Side-chain choices in an antibody Fv against a Methanothrix nucleotidyl transferase domain protein

The target is a polymerase nucleotidyl transferase domain-containing protein from Methanothrix, possibly a single domain of it: MQFLAEPSWKKRVLGVLLYGSWARGDAGPDSDIDLCLVAPVAEDRAGLWREFVSHLRSEKYDLRIFEILPLYIKMAVIEEGSVLWSRDILELYEYFYPFRREWDDQKHRHTLSAGEVKELISAARRTRAGGGP

The starting binder is an antibody Fv: VH: QVQLVQSGAEVKKPGSSVKVSCKASGYNFAVLKTHWVRQAPGQGLEWMGEILAFNGETDYNQRFKGRVTITADESTSTAYMELSSLRSEDTAVYYCARFKGPGELILDIWGQGTLVTVSS VL: DIVMTQTPLSLSVTPGQPASISCRSSQSVVLPRGFSSLHWYLQKPGQSPQLLIYEASTRFSGVPDRFSGSGSGTDFTLKISRVEAEDVGVYYCMQTGQSPWTFGQGTKLEIK

Co-folded model of the target and the binder:
């Protein structure tokens, strides 16, 4: 991770987080190491992804780019993740804040039980399948 | 079970050093920062510094610069705080605490505290 | 360093009555996007500190709803709507917006 201190990396990368089973502490010996690269201003995220991977010494790393993740995975990174590196921890925390606020607002309005979630999924399937009974 | 267990109380003479240990269990110690906070008898809380065991990176309260050293041993999931050139005003309970993570800038799990008494 | 000033330093309350504790910072602890890096801890007698409220107003898991936090900028308040015997201890505000992290002096809550 020492290469992240270089100016070209600091300009493009806001943070690197560990998430998934390794961050939760329930990883097995064969579990992939889920890394998340936070790059809000990167112009070429695919190129940045390839450059970062070239510094990883193991194929067991699974690197993702935060900005292209589905919202529920973004929130898993925010809520469960551990910050391995950041150019500025307050900047990273401030970047995450709007996602946290929106997510908390949605949860506040839609606190759902397992049964309610199951019912919503069933209704969505009926609607998406063309309104079948 | 998530917990932090600290070493036992110590009595020290002025001018000596003390090293307090903080053993973590139930979580990935290497990737969550450990903080040190002290409390003199009848007084408030004072933040001393932090460490990330993953890379050994530290940040210190400048009031302790030159006297405090925070280290970590990843293989034993143990953080250490060493305070040198002890004075009577360093008599305090020393706590370790876990940094919650990237979503909140808070200390959510605390050790039981270690009383260090400095007397001649 | 950001200085955190609590008032009062000691508070004696009849059970069932409300309590209010003020925390003032020497400079703003609210970041540009509006989050407050201001937190409240309770240290019960003989125990380690425990988190009550974070980000000025969010209750930590398991904290009863009689505890509430408010404020912005440099002025923050912790309120207990109905004080109970188990609420005895010393209350601290803490800021995490600037290193070093700093605490208020503490407010000791006692039962009359």

Binder residues carry H: for the heavy chain or L: for the light chain, and target residues have no prefix. Numbering is sequential along each chain rather than by an antibody scheme. All structures and changes in binding are computed, and none is confirmed by measurement.

The site combines strands and helices. CDR-H1 and CDR-H2 cover the strand residues Leu18, Ser82 and Leu84, while the light chain meets a helix bearing Tyr93, Glu94, Tyr97 and Arg100. CDR-H3 touches both regions. Each candidate is ranked against the current lead, initially the starting Fv.

1. The mutation L:Gly34 to Ala adds a methyl group in CDR-L1, where the glycine only grazes Tyr97. With alanine, predicted binding comes out weaker than for the current lead. The candidate has no reliable bound model, but the loop may need a backbone shape that glycine adopts more easily.

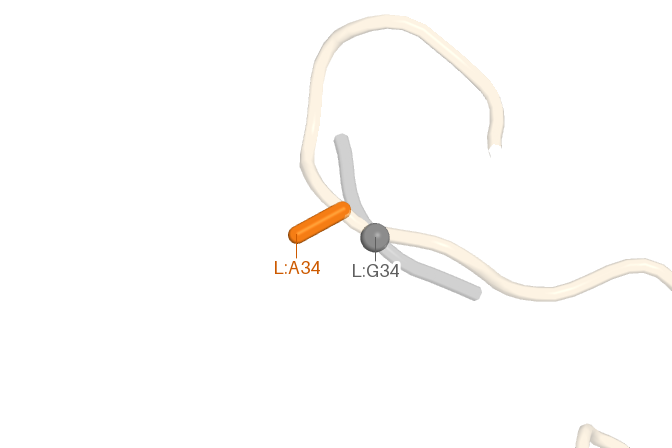
L:Gly34 to Ala, with the old side chain gray and the new one orange; target residues, blue in the close-ups, are here too distant to be drawn. In every panel, a dashed line is a polar contact in that particular model; the description keeps to bonds found in a majority of the models.

2. In CDR-H3, H:Leu105 to Asp replaces a side chain that rests against Tyr93. The change is predicted to hurt binding. Its new contacts are uncertain, although a carboxylate is probably a poor substitute for hydrocarbon beside an aromatic ring.

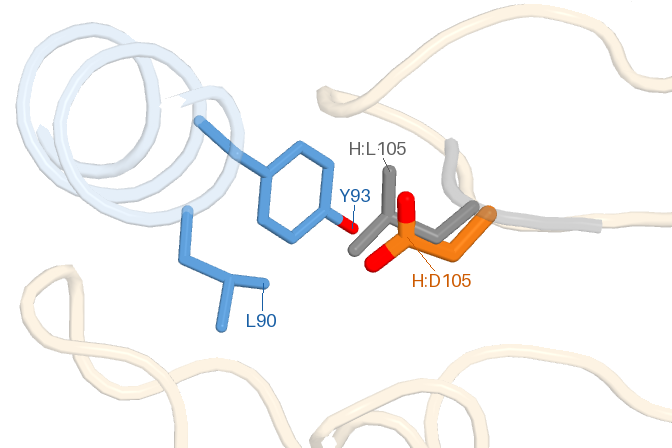
H:Leu105 to Asp, laid onto the earlier design's pose, with Leu90 and Tyr93.

3. In CDR-L2, L:Glu55 to Gln alters a residue that hydrogen-bonds to Tyr93 and forms a salt bridge with Arg100. The prediction is that this is probably a worse binder. No dependable pose emerges, but glutamine keeps roughly the same shape, which points to the lost charge as the cause.

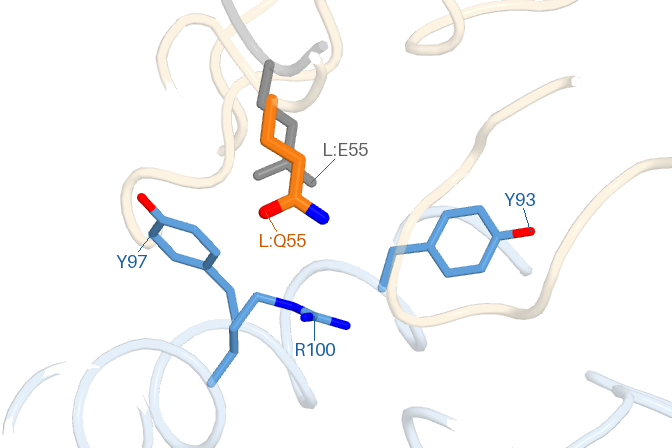
L:Glu55 to Gln, with Tyr93, Tyr97 and Arg100.

4. H:Phe54 to Lys exchanges the CDR-H2 ring that lies on Leu84 for a flexible, charged chain. In this candidate, interaction with the target is expected to be disfavoured. The lysine cannot be placed with confidence, but it plausibly covers a nonpolar patch less well.

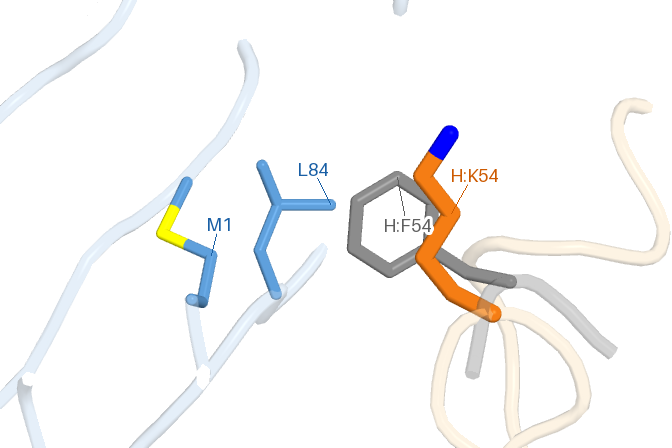
H:Phe54 to Lys, with Met1 and Leu84.

5. L:Gly34 to Ile puts a branched side chain at the position that skims Tyr97. With isoleucine, computed binding comes out weaker, and the starting Fv remains the current lead. There is no trustworthy pose, but since alanine also loses, the position seems to have little tolerance for a side chain.

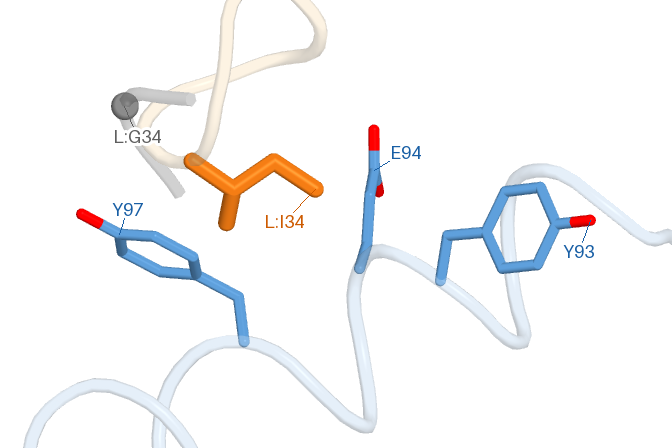
L:Gly34 to Ile, with Tyr93, Glu94 and Tyr97.

6. H:Glu104 to Ile removes a CDR-H3 charge in marginal contact with Tyr93 and Arg100. The change is predicted to help binding and is carried forward. Isoleucine only brushes Arg100, so direct contacts do not explain the gain. The glutamate may have been losing water on binding without a salt bridge in return.

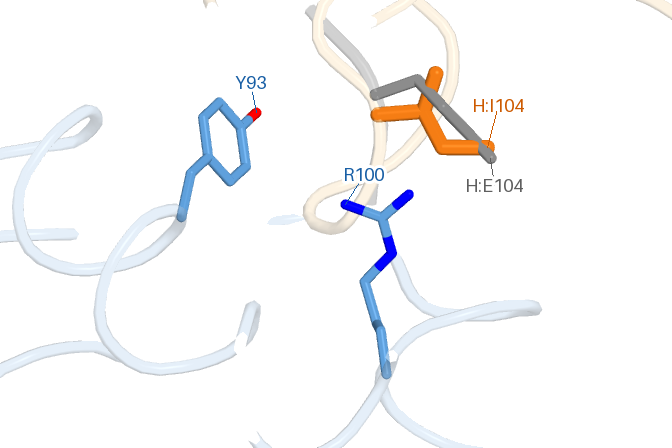
H:Glu104 to Ile, with Tyr93 and Arg100.

7. L:Phe35 to Val shrinks a CDR-L1 side chain seated against Tyr93 and Tyr97. The candidate is modelled as a probably better binder and becomes the current lead. Valine keeps both contacts, while Tyr93 gains packing from L:Leu31 and a hydrogen bond from L:Glu55. Tyr93 also loses its contact with H:Phe99 and its bond to the H:Gly101 backbone, and H:Pro102 leaves Gly81. The smaller residue may let the light chain settle better against the helix.

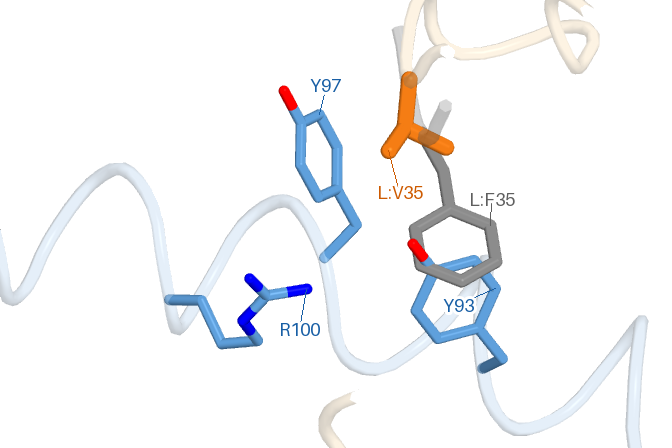
L:Phe35 to Val, with Tyr93, Tyr97 and Arg100.

8. H:Leu105 to Asp is now made in the updated lead, where leucine still lies against Tyr93. Interaction with the target is predicted to be strongly disfavoured. No reliable structure results, but the likely cost is again a charge in place of nonpolar packing.

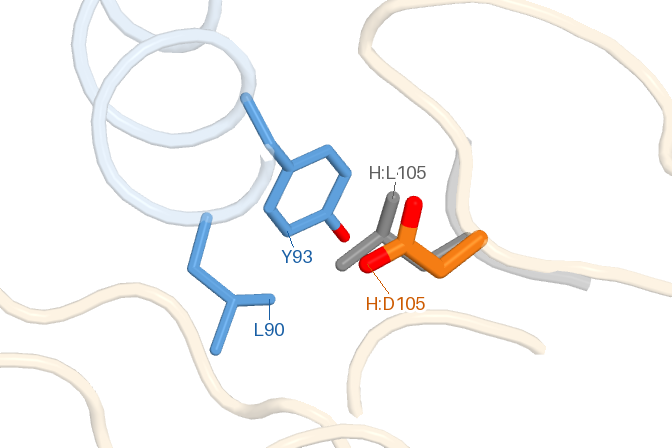
H:Leu105 to Asp, with Leu90 and Tyr93.

9. H:Pro102 to Phe enlarges a CDR-H3 residue nestled among Leu17, Val83 and Phe96. With phenylalanine, predicted binding comes out weaker than for the current lead. The ring leaves Leu17, keeps Val83 and Phe96, and reaches Ile89, Leu92 and Tyr93. Wider contact apparently fails to repay the loss of proline's compact shape or its restraint on the loop.

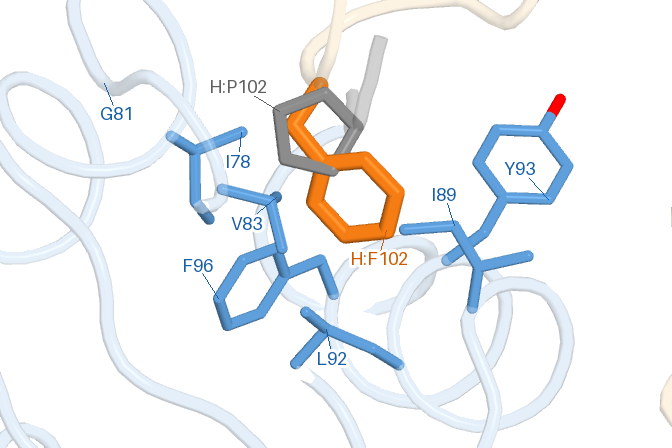
H:Pro102 to Phe, with Ile78, Gly81, Val83, Ile89, Leu92, Tyr93 and Phe96.

10. L:Val35 to Trp places a large ring where valine meets Tyr93 and Tyr97. The change hurts computed binding, so valine stays. Tryptophan touches both tyrosines and adds packing and a hydrogen bond to Glu94, while CDR-H3 gains contacts with Ile78, Gly81 and Tyr93. However, Tyr93 loses the L:Leu31 packing and L:Glu55 hydrogen bond that came with valine. Both aromatics rank below valine, which suggests that bulk here displaces useful neighbours.

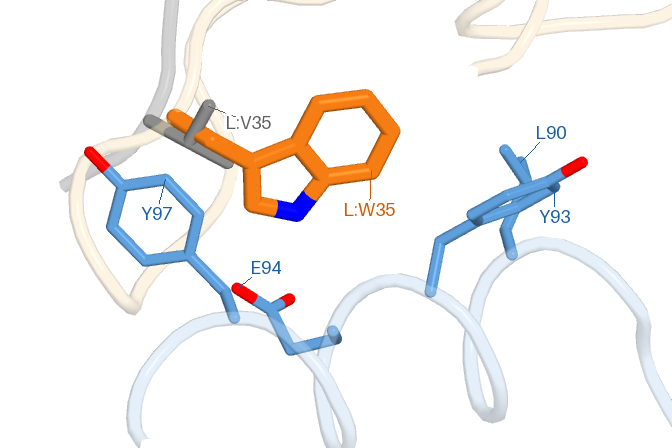
L:Val35 to Trp, with Leu90, Tyr93, Glu94 and Tyr97.

11. L:Ser37 to Met lengthens a CDR-L1 residue that scarcely reaches Tyr93. By prediction this is probably a neutral change, and it is not kept. Methionine lies against Tyr93, and elsewhere H:Leu32 meets Ser82. The added packing may only offset the cost of ordering a flexible side chain.

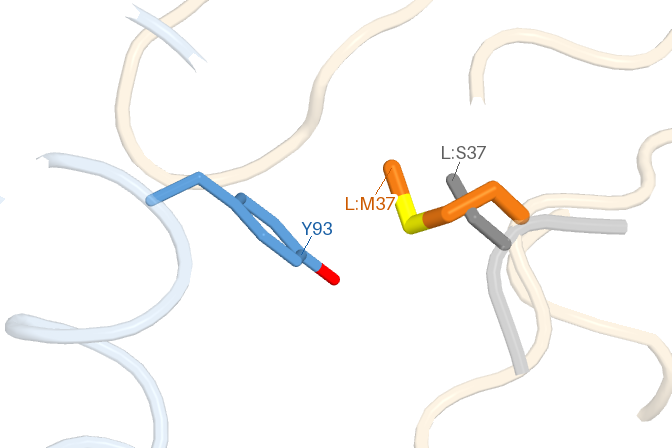
L:Ser37 to Met, with Tyr93.

12. L:Arg33 to Lys swaps one basic residue for another where CDR-L1 leans on Glu94. Interaction with the target is expected to be essentially unaffected, and arginine stays. Lysine also lies against Glu94 and hydrogen-bonds to it through its own backbone, so either long, positive side chain seems to serve.

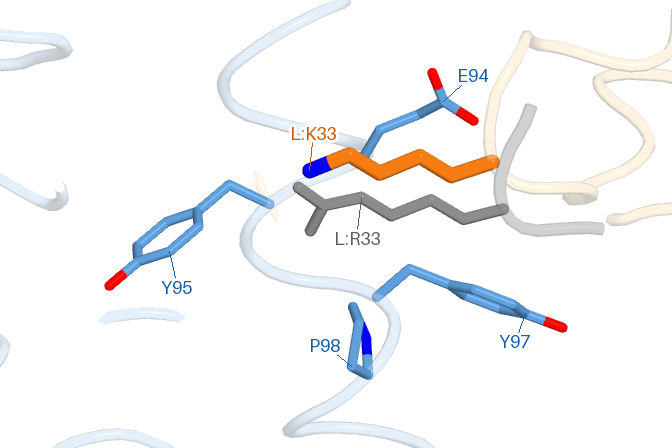
L:Arg33 to Lys, with Glu94, Tyr95, Tyr97 and Pro98.

13. H:Gly103 to Ile adds bulk to a CDR-H3 residue whose backbone hydrogen-bonds to Arg100. With isoleucine, modelled binding comes out weaker than for the current lead. The bond survives, the side chain meets Ile78, Glu79 and Arg100, and H:Leu32 reaches Ser82, but H:Pro102 loses Leu17. A branched residue may strain the loop by more than its contacts are worth.

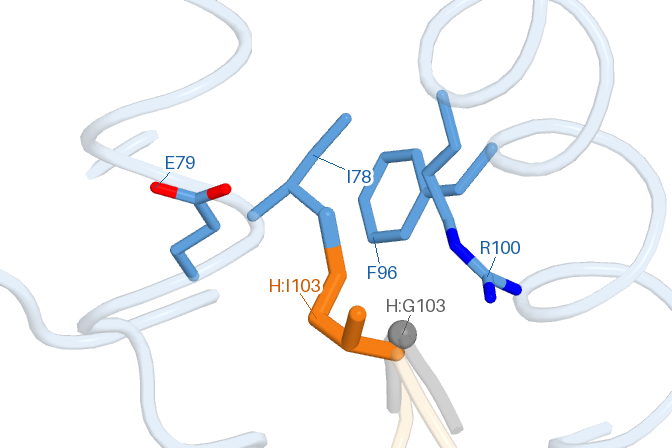
H:Gly103 to Ile, with Ile78, Glu79, Phe96 and Arg100.

14. H:Leu32 to Lys introduces a charge in CDR-H1, where leucine makes only glancing contact with Ser82. The change is predicted to help binding and enters the current lead. Lysine sits at the fringe of Glu80, Gly81 and Ser82, and H:Pro102 trades Leu17 for Leu92. Attraction to Glu80 is a plausible reason, although no salt bridge is modelled.

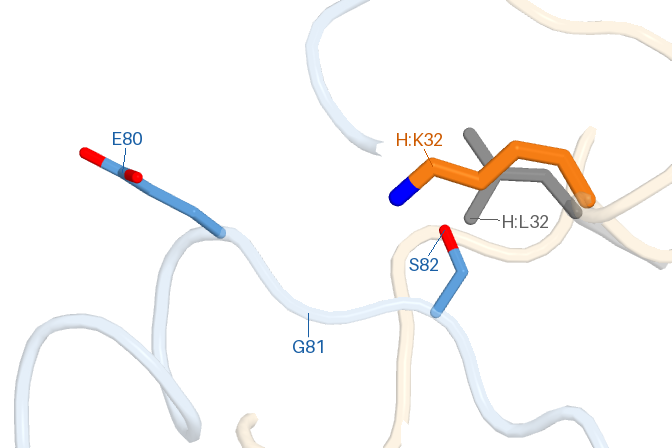
H:Leu32 to Lys, with Glu80, Gly81 and Ser82.

15. H:Asn28 to Glu replaces a CDR-H1 amide that hydrogen-bonds to the backbone of Trp22. The computed result is probably a worse binder. Glutamate loses the bond and only grazes Trp22, perhaps because it is longer and cannot donate a hydrogen bond as asparagine can.

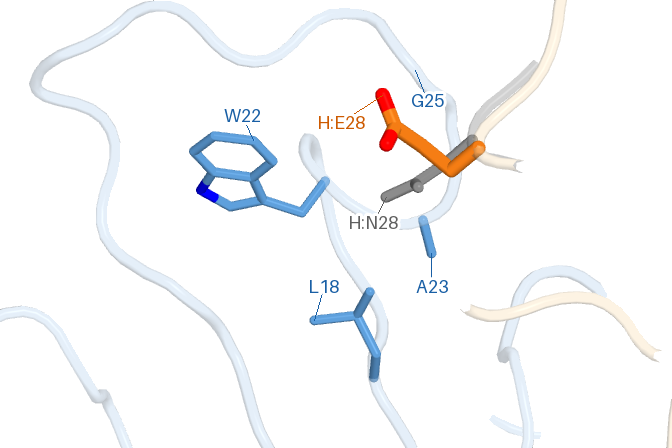
H:Asn28 to Glu, with Leu18, Trp22, Ala23 and Gly25.

16. H:Leu105 to Ser puts a small, uncharged polar residue in place of the leucine beside Tyr93. In this candidate, interaction with the target is predicted to be strongly disfavoured. Serine still touches Tyr93, and the light chain gains contacts with Glu94 and Tyr97, but H:Leu52 leaves Leu84, H:Pro102 leaves Leu92 and L:Arg33 leaves Pro98. Taken with aspartate, this suggests that charge is not the whole problem and that leucine's nonpolar bulk supports the wider fit.

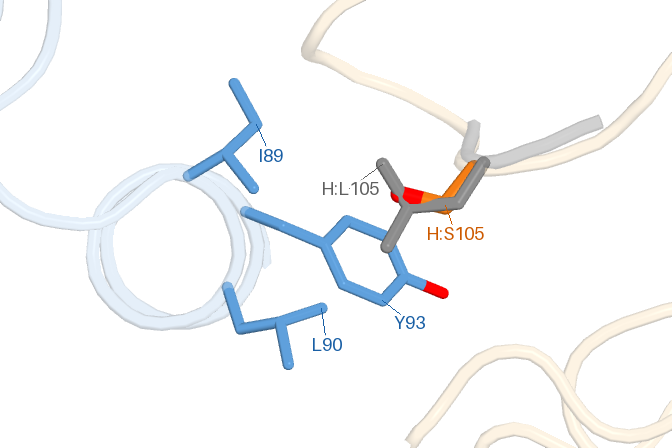
H:Leu105 to Ser, with Ile89, Leu90 and Tyr93.

The highest-ranked design carries H:Glu104 to Ile, L:Phe35 to Val and H:Leu32 to Lys. Its interface is modelled with confidence, and it is predicted to bind far better than the starting Fv.

Its sequence is: VH: QVQLVQSGAEVKKPGSSVKVSCKASGYNFAVKKTHWVRQAPGQGLEWMGEILAFNGETDYNQRFKGRVTITADESTSTAYMELSSLRSEDTAVYYCARFKGPGILILDIWGQGTLVTVSS VL: DIVMTQTPLSLSVTPGQPASISCRSSQSVVLPRGVSSLHWYLQKPGQSPQLLIYEASTRFSGVPDRFSGSGSGTDFTLKISRVEAEDVGVYYCMQTGQSPWTFGQGTKLEIK

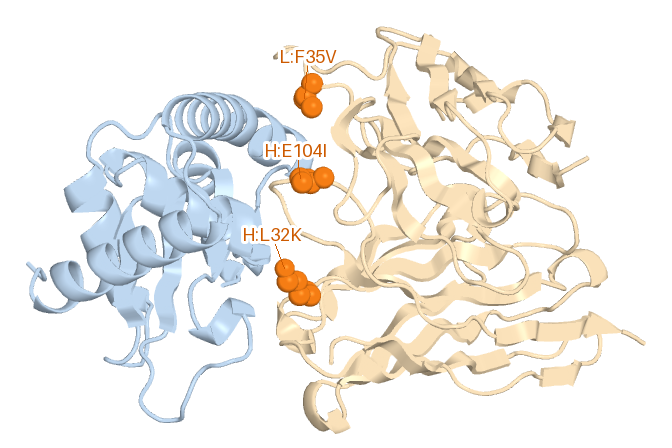
The whole final complex, with the target pale blue, the binder pale orange and the side chains that differ from the start as orange spheres.

Against this target, the predictions favour closely fitted nonpolar packing: H:Leu105 and L:Leu31 on Tyr93, a small L:Val35 against Tyr93 and Tyr97, and H:Pro102 among Val83, Leu92 and Phe96. H:Val31, H:Leu52 and the aromatic H:Phe54 cover the strand surface around Leu84. The favoured polar partners are an acid at L:55 for Arg100, asparagine at H:28 for the Trp22 backbone, and arginine or lysine at L:33 beside Glu94. At the margins, isoleucine is preferred to glutamate at H:104, and lysine to leucine at H:32.

The predictions argue against polar replacements for H:Leu105, lysine at H:54, aromatic bulk at L:35 or H:102, and added side chains at L:Gly34 or H:Gly103. On this surface, a residue that touches more of the target often ranks below a smaller one that appears to leave the loops well seated.